# An antibody interface with 2-hydroxychromene-2-carboxylate isomerase

The target was 2-hydroxychromene-2-carboxylate isomerase from Actinomycetota.

Target sequence: MAATLYFDLGSPYVYLAVERLARFDLGDVRLRPVSLGALFKYTGRSSWGLGPDREGGMAEVERRAAEYGLPPVRWPEGWPGNYLRANRACVAAEEAGRLEPFVTTALRLAFVEGADLGGEEAYLEAARLVGLDPEAVRVRIEEQELKDRLREYTDAAHASGVVGVPTVQVGETLFWGDDRLEAAAAAANSSNKGEN

Starting antibody Fv, numbered sequentially along each chain: VH: QVQLVQSGAEVKKPGSSVKVSCKVSGGTFNEYPYNWVRQAPGQGLEWMGRIDASNGYTNYAQKFQGRVTITADESTSTAYMELSSLRSEDTAVYYCARIDDYYGLGIWGQGTMVTVSS VL: DIQMTQSPSSLSASVGDRVTITCQASQDIDYDLNWYQHKPGKAPNLLISDADRLKTGVPSRFSGSGSGTHFTFTISSLQPEDIATYYCQHNPNNITVTFGQGTKLEIK

Predicted complex (target, then binder):
Amino acid sequence: MAATLYFDLGSPYVYLAVERLARFDLGDVRLRPVSLGALFKYTGRSSWGLGPDREGGMAEVERRAAEYGLPPVRWPEGWPGNYLRANRACVAAEEAGRLEPFVTTALRLAFVEGADLGGEEAYLEAARLVGLDPEAVRVRIEEQELKDRLREYTDAAHASGVVGVPTVQVGETLFWGDDRLEAAAAAANSSNKGEN
Amino acid sequence: QVQLVQSGAEVKKPGSSVKVSCKVSGGTFNEYPYNWVRQAPGQGLEWMGRIDASNGYTNYAQKFQGRVTITADESTSTAYMELSSLRSEDTAVYYCARIDDYYGLGIWGQGTMVTVSS
Amino acid sequence: DIQMTQSPSSLSASVGDRVTITCQASQDIDYDLNWYQHKPGKAPNLLISDADRLKTGVPSRFSGSGSGTHFTFTISSLQPEDIATYYCQHNPNNITVTFGQGTKLEIK
């Protein structure tokens, strides 16, 4: 059964999940960009990165990165910021057939190199590194069709019950968190083995 | 249906404090944040702050930082806004408000007039 | 903080006129902009959420459009009961909420 990973490039937990996807038998995982800011509004939540849990949350991300064998996290200055244009760049990368390498590259620039994905320099560098034309991306992400598509992706995710990122969907079941990938893989394989 | 019922009008002296209550009925109190908005005579709407009733986290407008305290009491389903060190320019109608199923501030209390005069 | 700038600050129009009010945000806020009608002595009344989503029960002569930094609110055919002050508003859960300064609408 195909799985979908819902993500926003501003989330360090999305970085943790994306780096671990290949370790689990999830088959082909569809990556679907959403706006976490809109999901916060829909659910009445706010970012822990802006509240009193900021230091504790950052320490937990760093602990999980070490546990997973990933490089030390380097936090972008000004994190968390506004990642709407970076997430629209994911939609542009999807149109060009480069979504997976773009997402992986962008997340590493942000959380391994400390680049600010709220600034165009960082997400346009990710585009260049994966063979996209940065000027085409800069133009495309400001077009109404692309803004509308990110809105449609976000609304559809919320209608399916997605309230946060990363979330893996297998059929109608949702697995919210980078620490839920094993459970998601088990669900995907149970559906595939229902012929026994 | 959700209703927000605020405490009655108040007259206060400069330098004192006021605490306005906002009683919530007809819904789940902790499900959404509660916002406080005021309008002084001849002025526009001014957001003061909000509280997430599920975890107690607050956000305050910079103008009111240090003077405003927003709290929530789940046991009575009541949100409170306290404004200290009152001045005559704090004379205003104070509203509590919550998001509705359109995700805008669609549910409002009736407003509480606070008059600050010597 | 994000600033919301409305234009015009006031206007007069005749019954039946098309009325347009604009709102500009100091940074890209996607579709996260609402429009309110506020009449003296009453609580503000939400008309439009998320730039263009008309709340149930609001007359169809009201509409909104825009995304990013530039937003438009339109009354297609002004009615006498539309006398009010209109506000745009950005209402994020993760940062401060901002209202525009308001547009006072009067009938000639």

All structures and binding effects described here were predicted by computer, not measured.

## CDR-H2 and the light-chain loops

With H:D52M/L:D30R, computed binding went down sharply, and the baseline stayed as it was (H: and L: mark the heavy and light chains; unprefixed residues are the target's). H:Asp52 had only grazed Gly44, whereas L:Asp30 had packed against Leu84 and formed a salt bridge with Arg88. An arginine facing Arg88 would plausibly be repelled, but the mutant could not be placed reliably, leaving the cause uncertain.

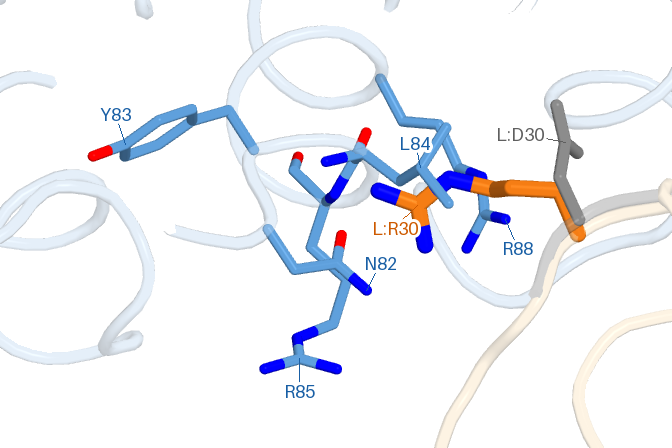
L:D30R overlaid on the baseline pose near Leu84, Arg85 and Arg88, with the old side chain gray, the new one orange and target residues blue. In every panel, a dashed line is a polar contact in that particular model; the description keeps to bonds found in a majority of the models.

H:Y57F/L:D30N sent computed binding up and became the baseline. Without the tyrosine hydroxyl, H:Phe57 gave up a hydrogen bond to Asp53 but lay against loop residue Gly51 as well as Pro52. L:Asn30 kept Leu84 and lost the Arg88 salt bridge. CDR-L3 also rearranged, bringing L:Asn93 against Leu50, so no single contact could be credited.

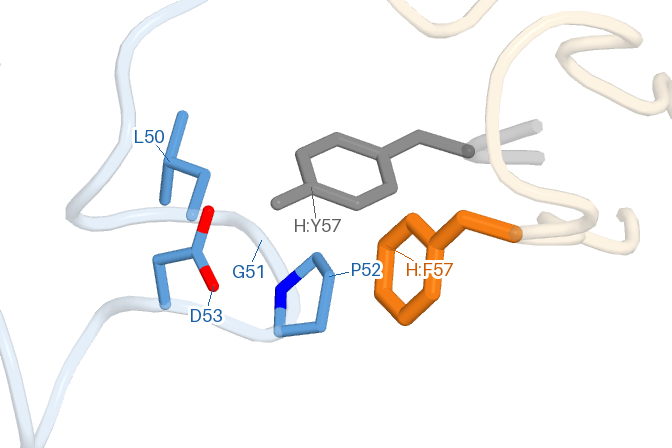
H:Y57F beside Gly51, Pro52 and Asp53.

Computed binding went down with H:R50K/L:N94D, which was discarded. L:Asn94 had touched Lys41 and hydrogen-bonded to the backbone of Phe40 and Arg45. Aspartate, which lacks the amide hydrogen donor, only rested on Ser46, although L:Asn93 took over those partners while leaving Leu50. The swap to H:Lys50 removed only a faint contact with Ser46.

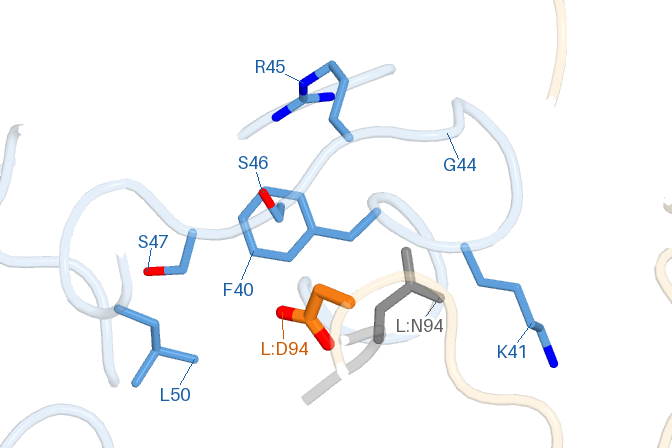
L:N94D near Phe40, Lys41, Arg45 and Ser46.

## CDR-H3 and the CDR-L1 contacts

The mutant H:Y103P/L:P92E went up in computed binding and took over as the baseline. H:Pro103 packed against Lys41 and Tyr42 just as tyrosine had, and neither residue at L:92 held a steady target contact. The effect may have been indirect, since moving prolines can reshape loops. Elsewhere, H:Pro33 reached Gly44, L:Asn30 hydrogen-bonded to Arg88, and L:Asn94 traded a backbone bond with Phe40 for one with Gly37.

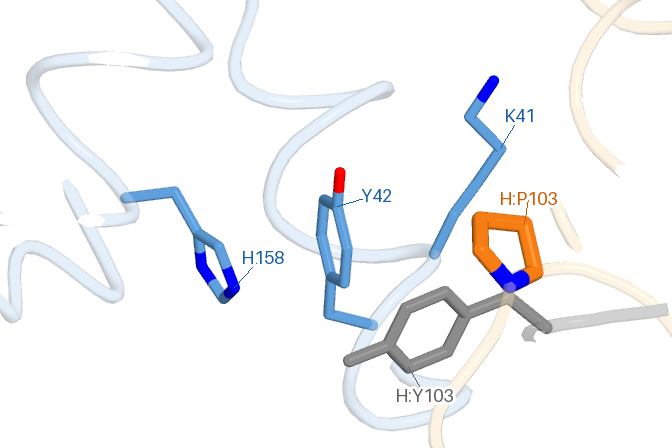
H:Y103P next to Lys41 and Tyr42.

H:P33K/L:Y31H brought computed binding far down and was dropped. L:Tyr31 had rested on Arg151 and hydrogen-bonded to the helix residues Gln144 and Asp148. The shorter histidine kept Arg151 and Asp148 and touched Lys147, but missed Gln144. In CDR-H1, lysine replaced proline's packing on Gly44 with a bond to its backbone. Either swap could have contributed.

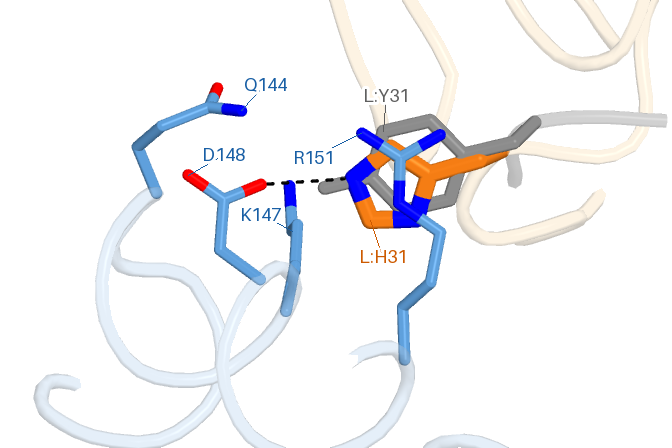
L:Y31H among Gln144, Lys147, Asp148 and Arg151.

Restoring two tyrosines with H:F57Y/H:P103Y left computed binding about level, so the baseline stood. H:Tyr57 regained its Asp53 bond but left Gly51, while H:Tyr103 still covered Lys41 and Tyr42. The earlier gains may therefore have owed more to the accompanying light-chain swaps, unless these two reversals offset each other.

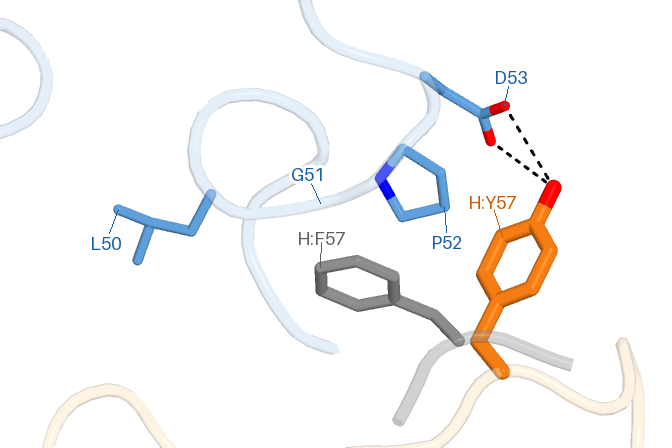
H:F57Y near Gly51, Pro52 and Asp53.

For H:D100N/L:N30D, computed binding went up, and both swaps were carried forward. L:Asp30 turned the hydrogen bond with Arg88 back into a salt bridge while staying against Leu84. H:Asp100 had barely reached Tyr42, and asparagine made no lasting contact. The restored charge pair was a plausible contributor, but the opposite swap had also appeared in an improved mutant, so its own worth remained unsettled.

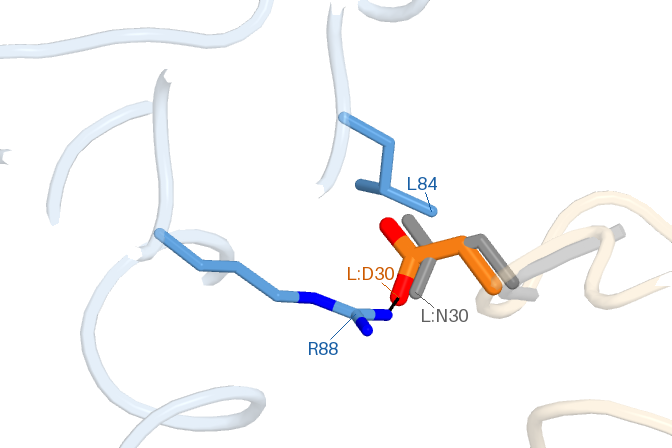
L:N30D with Leu84 and Arg88.

A large step down in computed binding followed H:P103K/L:N93I, and neither swap was kept. H:Lys103 still packed on Lys41 and Tyr42, but put a positive charge beside Lys41, which may have been unfavorable. L:Ile93 merely brushed Leu50, where asparagine had packed. L:Asp50 also exchanged its salt bridge with Lys41 for one with Arg151.

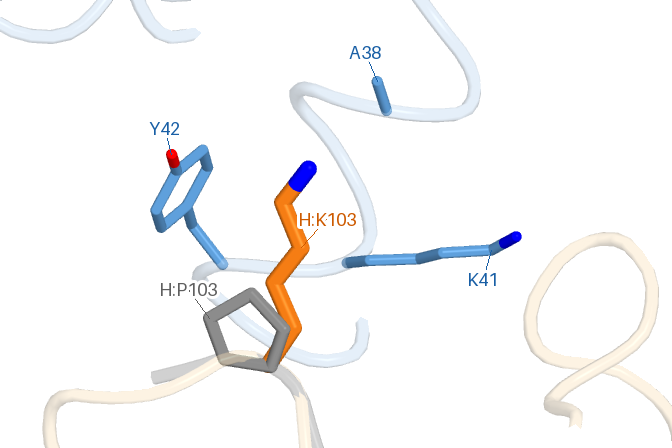
H:P103K beside Ala38, Lys41 and Tyr42.

## CDR-L2 and the heavy-chain loops

H:N55G/L:D52N was rejected after computed binding went down steeply. Glycine left no side chain to lie against Pro52 as H:Asn55 had. In CDR-L2, the salt bridge from L:Asp52 to Arg151 became a hydrogen bond from a neutral amide. Both losses were plausible causes, and their shares could not be separated.

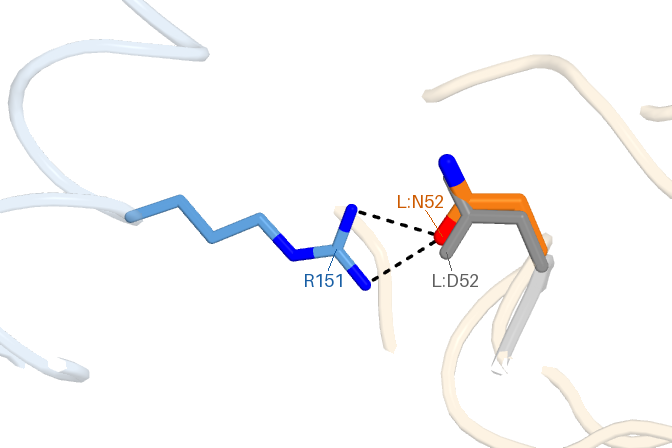
L:D52N facing Arg151.

Computed binding hardly moved with H:E31K/H:Y102P, and the baseline was retained. H:Glu31 had only skimmed Thr43, and lysine found no steady partner. H:Pro102 extended its packing from Tyr42 to Thr43 and Gly44, but H:Pro33, H:Ile99 and H:Pro103 each lost a contact along that stretch. The packing seemed to have been redistributed rather than increased.

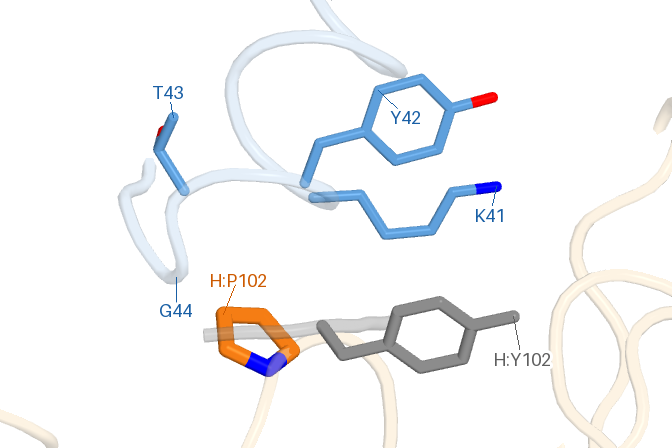
H:Y102P against Tyr42, Thr43 and Gly44.

Under H:P103L/L:Y31S, computed binding went a long way down, and the mutant was set aside. Leucine preserved the contacts with Lys41 and Tyr42. Serine, however, lost all the hydrogen bonds to Gln144 and Asp148 and scarcely reached Arg151. A hydroxyl alone was apparently insufficient without the ring that carried it to the helix, though the leucine may also have mattered.

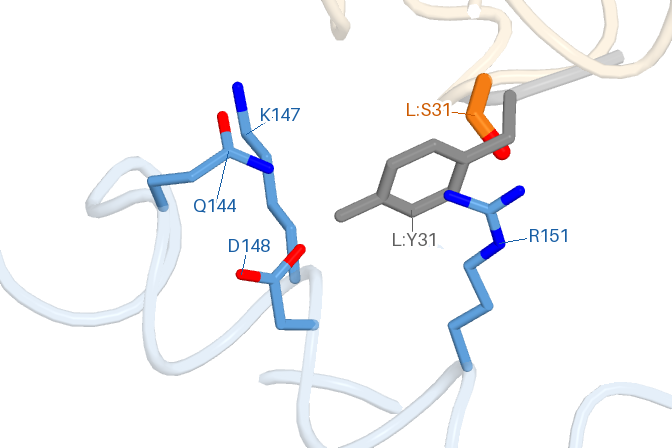
L:Y31S near Gln144, Asp148 and Arg151.

## The arginine patch and the Pro52 loop

H:D101S/L:D28S took computed binding down and was not adopted. L:Asp28 had formed salt bridges with both Arg85 and Arg88, despite lying near the like-charged Glu142. Serine lost both and only grazed Asn82. Because H:101 barely met Tyr42 before or after, the missing charge pairs were the likelier explanation.

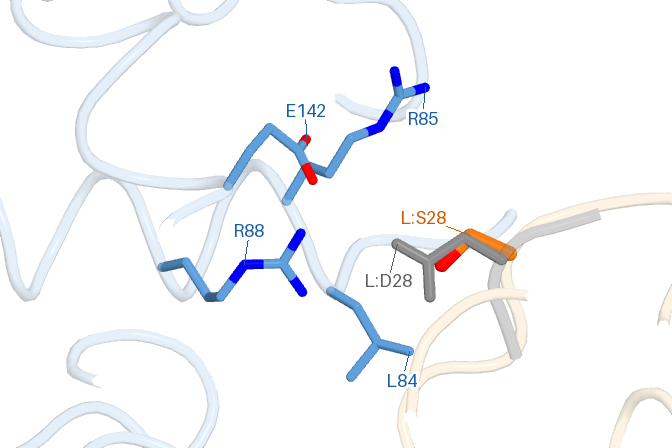
L:D28S near Arg85, Arg88 and Glu142.

The baseline also outlasted H:F57L/H:D101I, whose computed binding went down heavily. Leucine kept Pro52 but lost Gly51, as tyrosine had without evident harm, so any cost more likely came from losing the flat ring. H:Ile101 made no steady contact, and nearby H:Ile99 slipped off Thr43. These modest changes did not fully explain so large a drop.

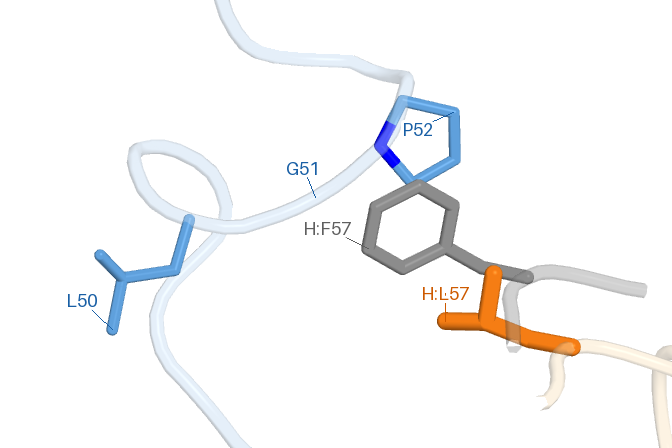
H:F57L beside Gly51 and Pro52.

With L:D30P/L:D52W, computed binding went far down, and both aspartates were retained. The swaps removed the partners that had formed salt bridges with Arg88 and Arg151, substituting a backbone-restricting proline and a bulky tryptophan. No dependable pose emerged, so lost charge, loop strain and crowding all remained possible causes.

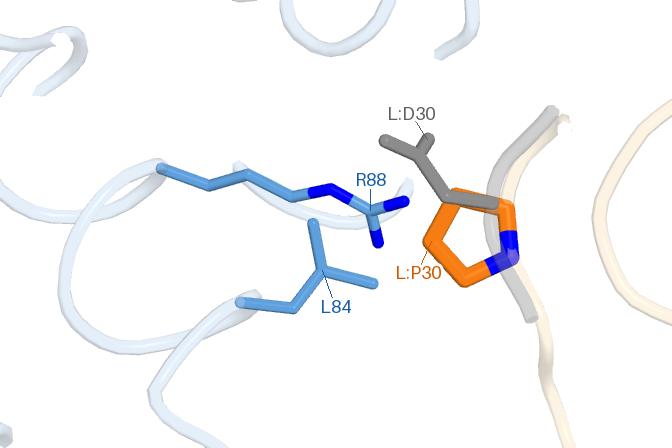
L:D30P superimposed on the baseline pose by Leu84 and Arg88.

## The Gln144 to Arg151 helix

L:Y31H/L:D50E went down in computed binding and was passed over. Histidine lay against Lys147 and Arg151 but made none of tyrosine's hydrogen bonds. L:Glu50 kept the backbone-mediated bond with Arg151 yet lost the Lys41 salt bridge, suggesting that side-chain length mattered as well as charge. New CDR-L3 contacts with Lys41 and Arg45 did not compensate.

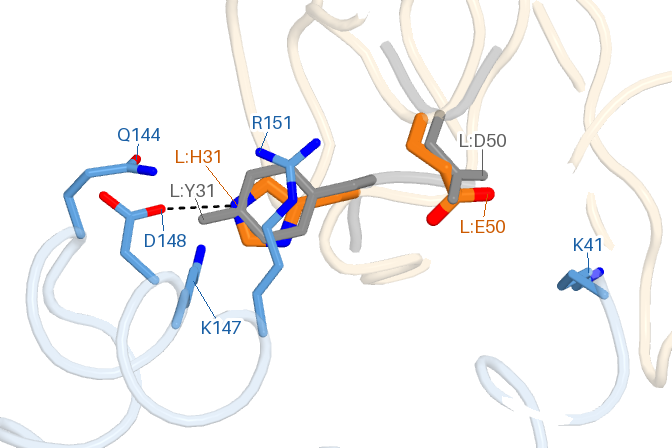
L:Y31H/L:D50E with Lys41, Gln144, Asp148 and Arg151.

Computed binding went down greatly for H:P103V/L:Y31M, leaving the baseline unchanged. Valine maintained the packing on Lys41 and Tyr42. Methionine covered Lys147 and Arg151 but had no hydroxyl for Gln144 or Asp148, and L:Asp28 lost its bridge to Arg88. Nonpolar packing alone seemed a poor substitute for L:Tyr31, although valine's effect was not isolated.

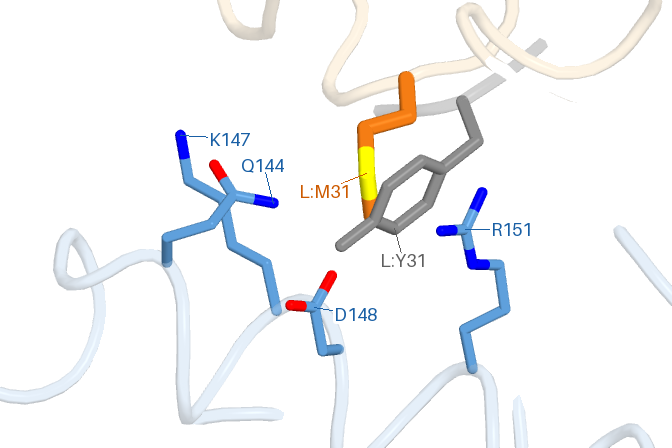
L:Y31M among Gln144, Lys147, Asp148 and Arg151.

## The whole interface

The best design carried H:Y57F/H:D100N/H:Y103P/L:P92E, with L:Asp30 back as it began. Its computed binding was far above that of the starting design, and its interface was predicted with confidence.

Final sequence: VH: QVQLVQSGAEVKKPGSSVKVSCKVSGGTFNEYPYNWVRQAPGQGLEWMGRIDASNGFTNYAQKFQGRVTITADESTSTAYMELSSLRSEDTAVYYCARINDYPGLGIWGQGTMVTVSS VL: DIQMTQSPSSLSASVGDRVTITCQASQDIDYDLNWYQHKPGKAPNLLISDADRLKTGVPSRFSGSGSGTHFTFTISSLQPEDIATYYCQHNENNITVTFGQGTKLEIK

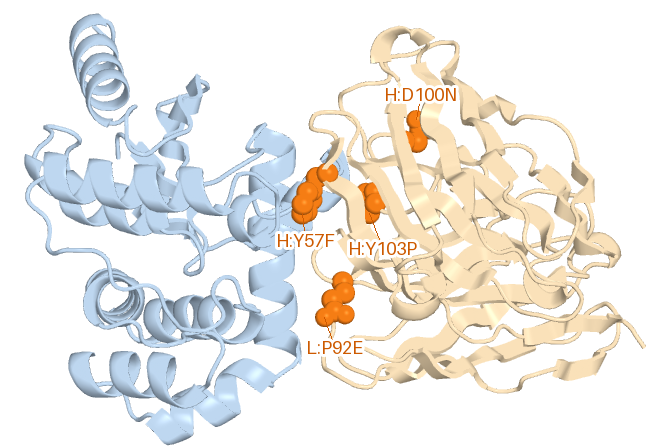
The final complex, with the target pale blue, the binder pale orange and side chains that differ from the start as orange spheres.

Because every mutant paired two swaps, the preferences at individual positions remained inferences. The predictions favored acidic light-chain residues opposite the target's positive charges: L:Asp28 at Arg85 and Arg88, L:Asp32 and L:Asp50 at Lys41, and L:Asp52 at Arg151. At L:30, aspartate or asparagine suited Leu84 and Arg88. L:Tyr31 supplied both a ring for Arg151 and hydrogen bonds to Gln144 and Asp148, and every mutant that replaced it fared worse.

On the neighbouring surface, the predictions favored phenylalanine or tyrosine at H:57 and asparagine at H:55 against Pro52. Proline or tyrosine at H:102 and H:103 suited the stretch from Lys41 to Gly44, and asparagines at L:93 and L:94 suited Leu50 and the exposed backbone.

The predictions argued against placing positive charge beside Arg88 or Lys41, removing the acids at L:28 and L:52, lengthening L:Asp50, putting proline at L:30, or using aliphatic side chains at H:57 and H:103. Above all, they favored keeping tyrosine at L:31 amid well-placed aspartates.